Q: What is the target, and where does the binder sit on it?

A: It is an EthD domain-containing protein from Actinomycetes, and the binder, an antibody Fv, is modelled against a mostly helical patch. All structures and binding effects here are computed, not measured.

Q: The target sequence is: MIKLVAVVRRKEDIGFEEFQHLWCEEHPQLVLQMPGVRRYSQNLAFEGRTRTWPLDGVAEVWFDDKRAVREAFASEAGAAATEHEKTFAGEVTWFLAEEIAYERGTEQ

The starting heavy chain (HC) and light chain (LC) are: VH: EVTLKESGPALVKPTQTLTLTCTFSGFSLSTQGAGVGWIRQPPGKALEWLANIYYNDKKFYNPSLKNRLTISKDTSKNQVVLTMTNMDPVDTATYYCARIYILAFDVWGQGTMVTVSS VL: DIQMTQSPSSLSASVGDRVTITCLASEDNYGFVAWYQQKPGKAPKLLIYAADLLQSGVPSRFSGSGSGTDYTLTISSLQPEDFATYYCQQGTYKSSTFGGGTKVEIK

This is the structural model for those sequences.
């Protein structure tokens, strides 16, 4: 299983509330319709009232392998998700990753 | 095994309408994500994409030709039909149909040569 | 519409040579670039899809690379059966565009 990690900076002309609505409320429905998506998570940067974050968010999408990623993004649902992304993202960069996770409470 | 075969007239007069049929086997347009495209190649020249049709009847055309092209399918017969109006001698080419896979064309028919001449 | 600029239009090479062919897309299409081989009188044959995935039955001397707008087909050691015309293609769900072709000839 592999993960697509997408780093998101919002469009300059939209604020935090509009970005949150488009990305967190509308976008997941499109991503979850893509074939082969096993899990989807979003990491929304807190609104920067007292601290400015370097990014607006990070999305994580789990797939079985690289072929599943290609099939998902080649699909009609993938095209719809990519088109919707243009409504909120000023910059998106991405990479494929192997997840290395550690949990507390297990001595291994 | 996946195969596709083009059929239609070898000779068409200028201004006439060309109708080409792609008959395929080894896959179905009822399968989610399935698609078929048409590509042509004038003698000695590069490949030119014409049109795609997908399992859900979504259709897309080369913008420079879209006023002249119509694509349709008959899923029960494993056929896709391309119609091109107002044929001109510059449209003389080999016409191919091909299966769409990951936005590429992974299996091609042998092609059918169409000559447009008085 | 995406334009594909393929170079060179032709090249001469010897058996055993490393050959590279380049395609430049007018826009980033997220890596959906394919490469085809075509011999005279035959239909094109898919070699590479999604920039770097080798089609089943294609020899491993063929490889694809690239990202964004710049893509390359490499033949690591040219064989006699590789003399042909090569095309790149960029696809989206809504459209497709072929490059102008590269004729690979024996020196």
């Amino acid at each position: 299983m592999i993960k697509l990690v997408a780093v998101v900076r919002r469009k300059e002309d939209i604020g935090f509330e509009e970005f949150q609505h488009l990305w967190c409320e509308e976008h997941p429905q499109l991503v979850l319709q893509m074939p082969g998506v096993r899990r989807y998570s979003q990491n929304l940067a807190f609104e920067g009232r007292t601290r400015t974050w370097p990014l607006d968010g990070v999305a994580e999408v789990w797939f079985d392998d690289k072929r599943a990623v290609r099939e998902a993004f080649a699909s009609e649902a993938g095209a719809a998700a990519t088109e919707h992304e243009k409504t909120f993202a000023g910059e998106v960069t991405w990479f494929l990753a192997e997840e290395i996770a550690y949990e507390r409470g297990t001595e291994q | 095994e996946v195969t596709l075969k083009e059929s239609g007239p070898a000779l068409v007069k200028p201004t006439q309408t060309l109708t080409l049929t792609c008959t395929f086997s080894g896959f179905s347009l009822s399968t989610q994500g399935a698609g078929v495209g048409w590509i042509r190649q004038p003698p000695g020249k590069a490949l030119e994409w014409l049109a795609n049709i997908y399992y859900n009847d979504k259709k897309f055309y080369n913008p420079s030709l879209k006023n002249r092209l119509t694509i349709s399918k008959d899923t029960s017969k494993n056929q896709v039909v391309l119609t091109m109006t107002n044929m001109d001698p510059v449209d003389t080419a080999t016409y191919y149909c091909a299966r769409i896979y990951i936005l590429a064309f992974d299996v091609w028919g042998q092609g059918t040569m169409v000559t447009v001449s008085s | 519409d995406i334009q594909m600029t393929q170079s060179p239009s032709s090249l001469s090479a010897s058996v055993g040579d490393r050959v590279t062919i380049t395609c430049l897309a007018s826009e980033d299409n997220y890596g959906f670039v394919a490469w085809y081989q075509q011999k005279p009188g035959k239909a094109p044959k898919l070699l590479i899809y999604a920039a770097d995935l080798l089609q089943s039955g294609v020899p491993s001397r063929f490889s694809g690379s690239g990202s964004g707008t710049d893509y390359t087909l490499t033949i690591s050691s040219l064989q006699p059966e590789d003399f042909a015309t090569y095309y790149c293609q960029q696809g989206t769900y809504k459209s497709s565009t072929f490059g102008g072709g590269t004729k690979v000839e024996i020196k």

Which residues make up the site?

A: Target K66, R67, R70, E71, F73, A74, E76, A79, T82, E85 and K86 lie in helices, S75 in a loop and W94 in a strand. Numbering runs sequentially along each chain, and binder residues are marked HC or LC. Each mutant is built on and compared with the parent, the best design so far.

Q: Does LC A50->D compromise recognition of the target?

A: Yes, predicted recognition is severely compromised, so the parent stays. LC A50 rests against target R70, and the mutant cannot be placed reliably. The larger, charged aspartate may be hard to accommodate there without disturbing its neighbours.

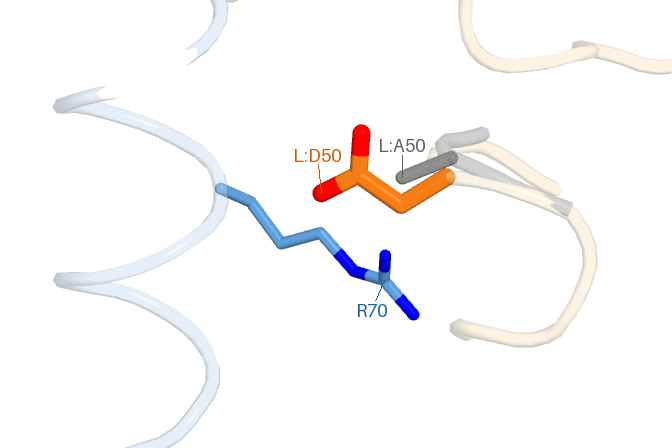
LC A50->D is overlaid on the parent's pose by target R70, with the old side chain gray, the new one orange and target residues blue. Only one of the repeated predictions is pictured each time, with dashes for its possible hydrogen bonds; the discussion ignores those that don't recur across predictions.

Q: How does a mutant with HC K58->G, LC F32->Y and LC Y49->F compare with the parent?

A: It probably matches the parent and is not kept. HC G58 gives up a salt bridge to target E76, while LC Y32 still packs against target F73 and A74 and adds hydrogen bonds to the backbone of target R70 and A74. LC position 49 grazes target R67 either way. Loss and gain may cancel.

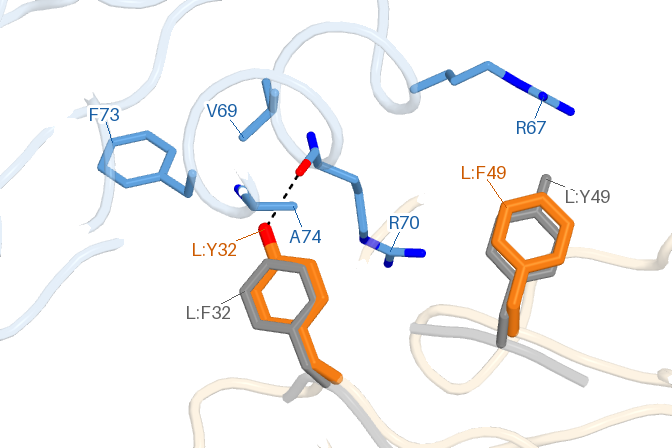
LC F32->Y and LC Y49->F appear with target R67, R70, F73 and A74.

Q: What happens to binding with HC Y101->R?

A: It likely falls sharply, and the tyrosine stays. HC Y101 lightly brushes target R67 and E71, and no dependable pose emerges with arginine. Repulsion from target R67 is possible, but such light contacts explain little.

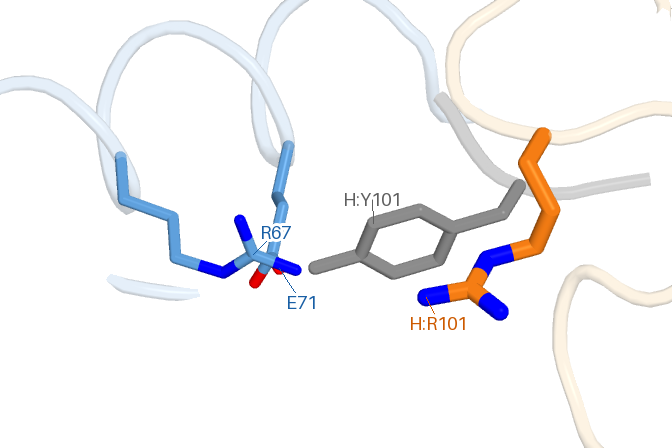
HC Y101->R is shown with target R67 and E71.

Q: Does LC F32->V compromise recognition?

A: No, predicted recognition is about the same, and the parent stands. Valine still packs against target F73 and A74, suggesting a ring is not essential. Elsewhere, gains including a salt bridge from LC E27 to target K86 may offset the lost hydrogen bond from HC N56 to target E76.

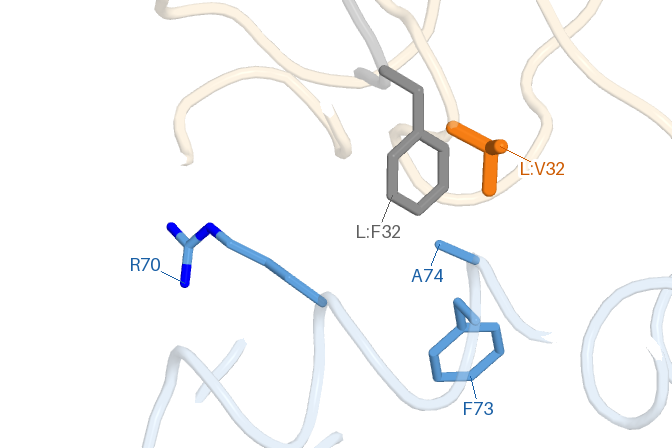
LC F32->V is shown with target R70, F73 and A74.

Q: How does LC Y30->R measure up?

A: It probably outperforms the parent and is carried forward. Arginine keeps the tyrosine's packing against target T82 and adds a salt bridge to target E85. Its long chain and positive tip seem to serve both purposes.

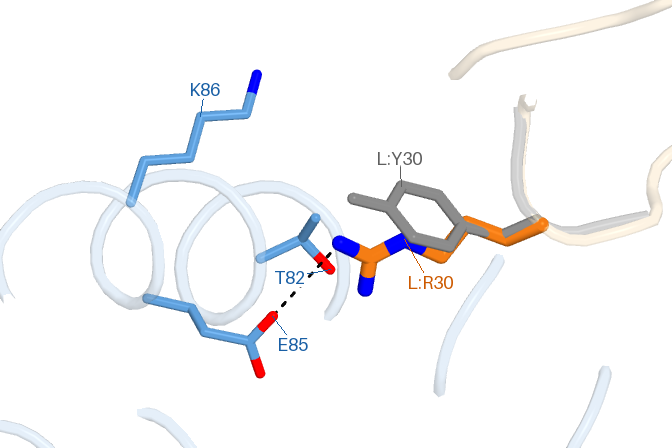
LC Y30->R appears with target T82, E85 and K86.

Q: What happens with HC L103->K, LC F32->L and LC Y93->H?

A: Predicted binding drops steeply, so none is kept. In the parent, HC L103 and LC F32 both meet target A74, and LC Y93 lies against target S75, E76 and A79. The mutant has no trustworthy pose. Putting lysine's charge in a nonpolar contact could be costly, but the three effects cannot be separated.

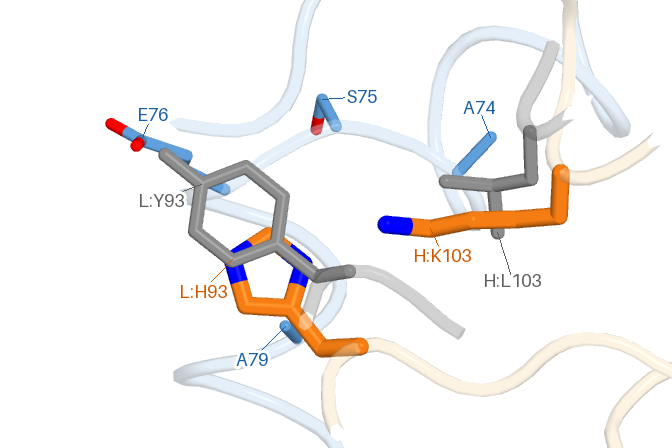
LC Y93->H and HC L103->K appear with target A74, S75, E76 and A79.

Q: Do HC Y55->R, HC I102->Q and LC Y49->Q compromise recognition?

A: Yes, recognition is predicted to be far worse, and all are dropped. In the parent, HC I102 packs against target R70, E71 and A74, LC Y49 hydrogen-bonds to target R67, and HC Y55 skims target E76. With the mutant's placement uncertain, lost hydrophobic packing is only one candidate cause.

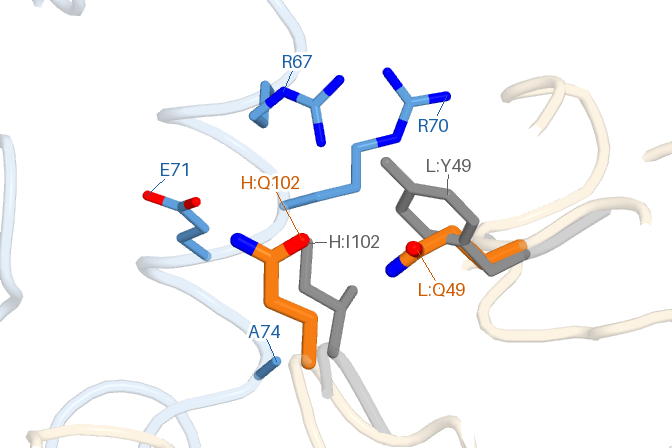
HC I102->Q and LC Y49->Q are overlaid on the parent's pose by target R67, R70, E71 and A74.

Q: How do HC L103->G, LC Y49->L and LC Y93->V fare together?

A: The mutant probably falls far short of the parent, which stays. No reliable complex is modelled. Side chains touching target A74, R67 and the patch around E76 all shrink, which may leave too little contact surface.

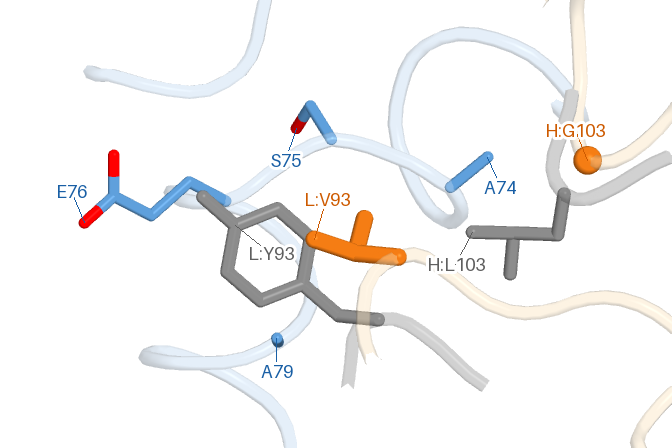
LC Y93->V and HC L103->G appear with target A74, S75, E76 and A79.

Q: What happens to binding with LC L53->D?

A: It is predicted to go up, and this mutant becomes the parent. Leucine hardly reaches target R70, whereas aspartate forms a salt bridge with it. A negative charge appears to make better use of this basic neighbourhood.

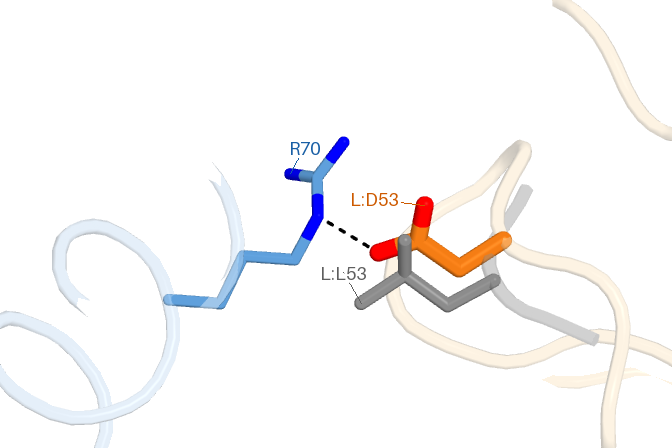
LC L53->D is shown with target R70.

Q: Do HC K58->F, LC F32->I and LC Y49->F compromise recognition?

A: Yes, predicted recognition suffers greatly, and the parent stands. No convincing pose emerges. Phenylalanine cannot replace the salt bridge from HC K58 to target E76, but an earlier mutant tolerates that loss along with LC Y49->F. Bulk at HC position 58 or isoleucine's fit against target F73 and A74 might matter more.

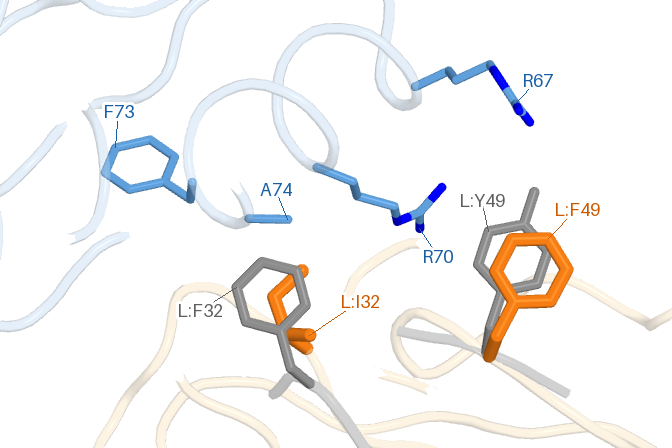
LC F32->I and LC Y49->F appear with target R67, R70, F73 and A74.

Q: How does LC F32->K compare with the parent?

A: It probably does far worse and is discarded. LC F32 sits against target R70, F73 and A74, and the mutant cannot be placed with confidence. Since valine and tyrosine seem tolerated, the likely trouble is a positive charge on a nonpolar patch beside target R70.

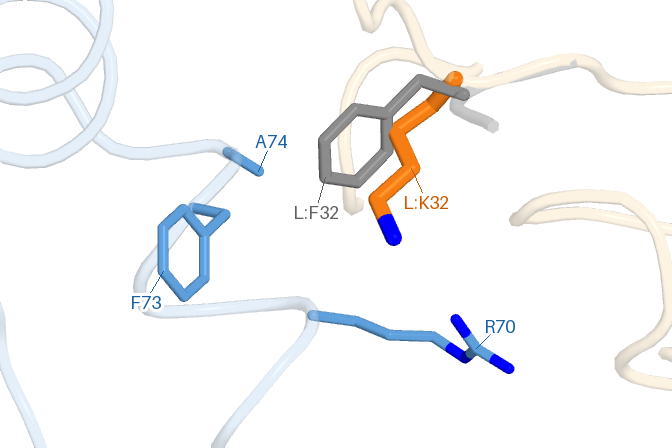
LC F32->K is overlaid on the parent's pose by target R70, F73 and A74.

Q: What happens with HC N56->R, HC K58->N and LC A50->D?

A: Predicted binding goes down, so none is kept. HC R56 turns a hydrogen bond to target E76 into a salt bridge, while HC N58 loses its own bridge there. LC D50 pairs with target R70, but LC D52 and D53 stop doing so. The new pairs seem merely to displace existing ones.

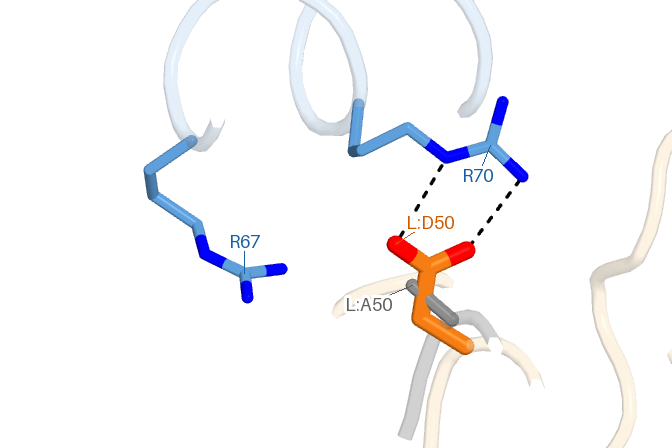
LC A50->D is shown with target R67 and R70.

Q: Does LC Y93->N compromise recognition?

A: Yes, modelled recognition weakens, and the tyrosine stays. Its packing across target S75, E76 and A79 gives way to a hydrogen bond with the backbone of target A74, apparently a poor trade for a broad ring.

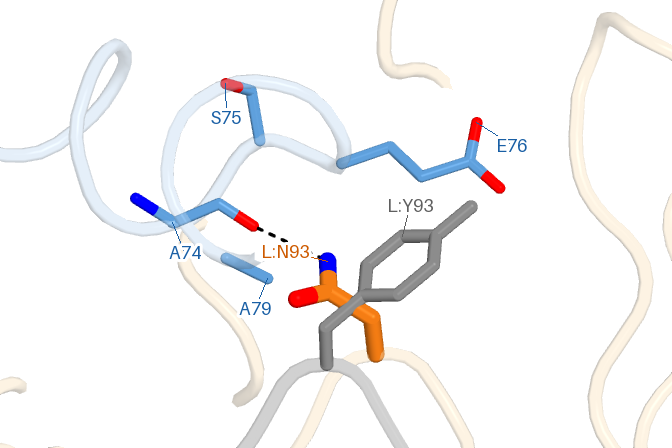
LC Y93->N appears with target A74, S75, E76 and A79.

Q: How does LC D53->T fare?

A: It probably underperforms the parent and is set aside. Threonine touches and hydrogen-bonds to target R70 but cannot form aspartate's salt bridge, suggesting that the charge itself matters.

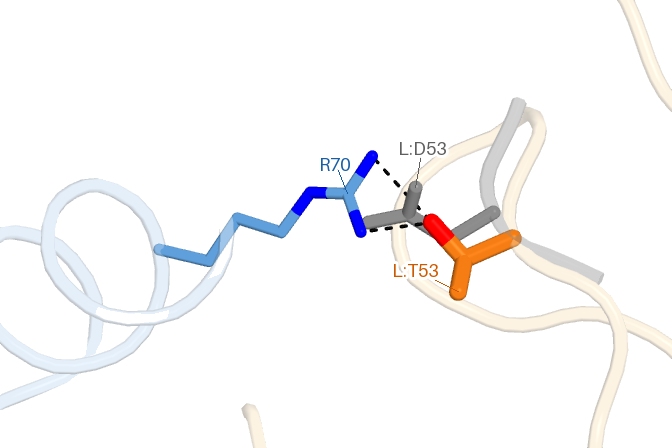
LC D53->T is shown with target R70.

Q: What happens with HC Y101->R, HC I102->A and LC Y49->S?

A: Binding is expected to fall, so the parent remains. HC Y101's hydrogen bonds to target R67 and E71 vanish, as does HC I102's packing against target R70 and E71. LC S49 loses a faint contact with target R67. The HC losses look more important, though this mutant isolates neither.

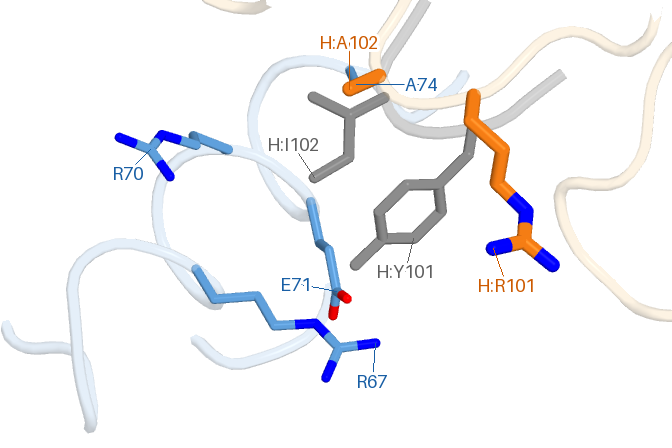
HC I102->A and HC Y101->R appear with target R67, R70, E71 and A74.

Q: Do HC Q32->E, HC G35->A and LC G31->E compromise recognition?

A: No, predicted recognition improves, and all three are kept. LC G31 has no stable target contact, whereas glutamate forms a salt bridge with target R70 and packs against target W94. Neither HC position steadily touches the target before or after. LC E31 is a plausible contributor, but its share is unknown.

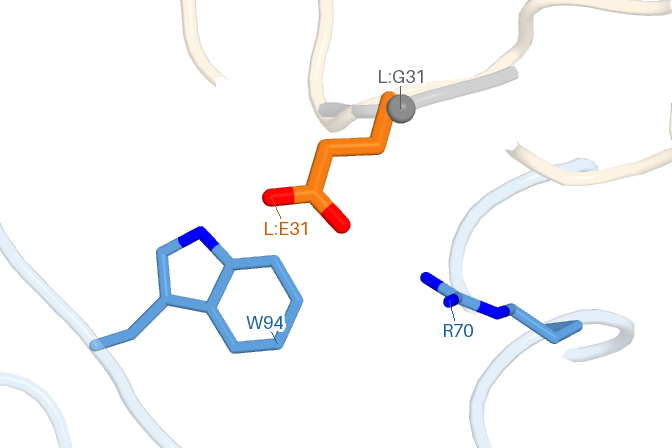
LC G31->E is shown with target R70 and W94.

Q: Which design ranks best overall?

A: The one carrying HC Q32->E, HC G35->A, LC Y30->R, LC G31->E and LC L53->D. It is predicted to bind far better than the start, with moderate confidence in the modelled interface. Its sequences are: VH: EVTLKESGPALVKPTQTLTLTCTFSGFSLSTEGAAVGWIRQPPGKALEWLANIYYNDKKFYNPSLKNRLTISKDTSKNQVVLTMTNMDPVDTATYYCARIYILAFDVWGQGTMVTVSS VL: DIQMTQSPSSLSASVGDRVTITCLASEDNREFVAWYQQKPGKAPKLLIYAADDLQSGVPSRFSGSGSGTDYTLTISSLQPEDFATYYCQQGTYKSSTFGGGTKVEIK

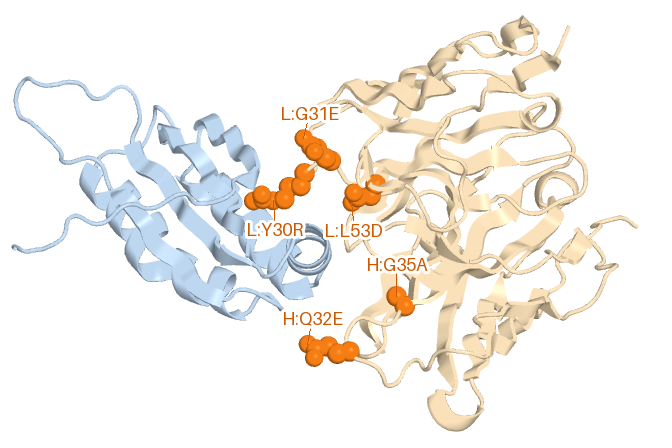
The whole complex shows the target in pale blue, the binder in pale orange and side chains differing from the start as orange spheres.

Q: What does this target want from a binder?

A: The predictions favor acidic side chains at LC positions 31, 52 and 53 around target R70, the latter two also reaching target K66. They favor arginine at LC position 30 for target T82 and E85, a small residue at LC position 50, and an uncharged packing side chain at LC position 32 over target F73 and A74. Tyrosines at LC position 93 and HC position 101 look worth keeping. So, on evidence from combined substitutions only, do the hydrophobic HC I102 and L103. HC N56 and K58 engage target E76, though that salt bridge seems negotiable.

The predictions disfavor positive charge at LC position 32 or HC position 101, aspartate at LC position 50, shrinking the main packing residues, and new salt bridges that come at the expense of existing ones.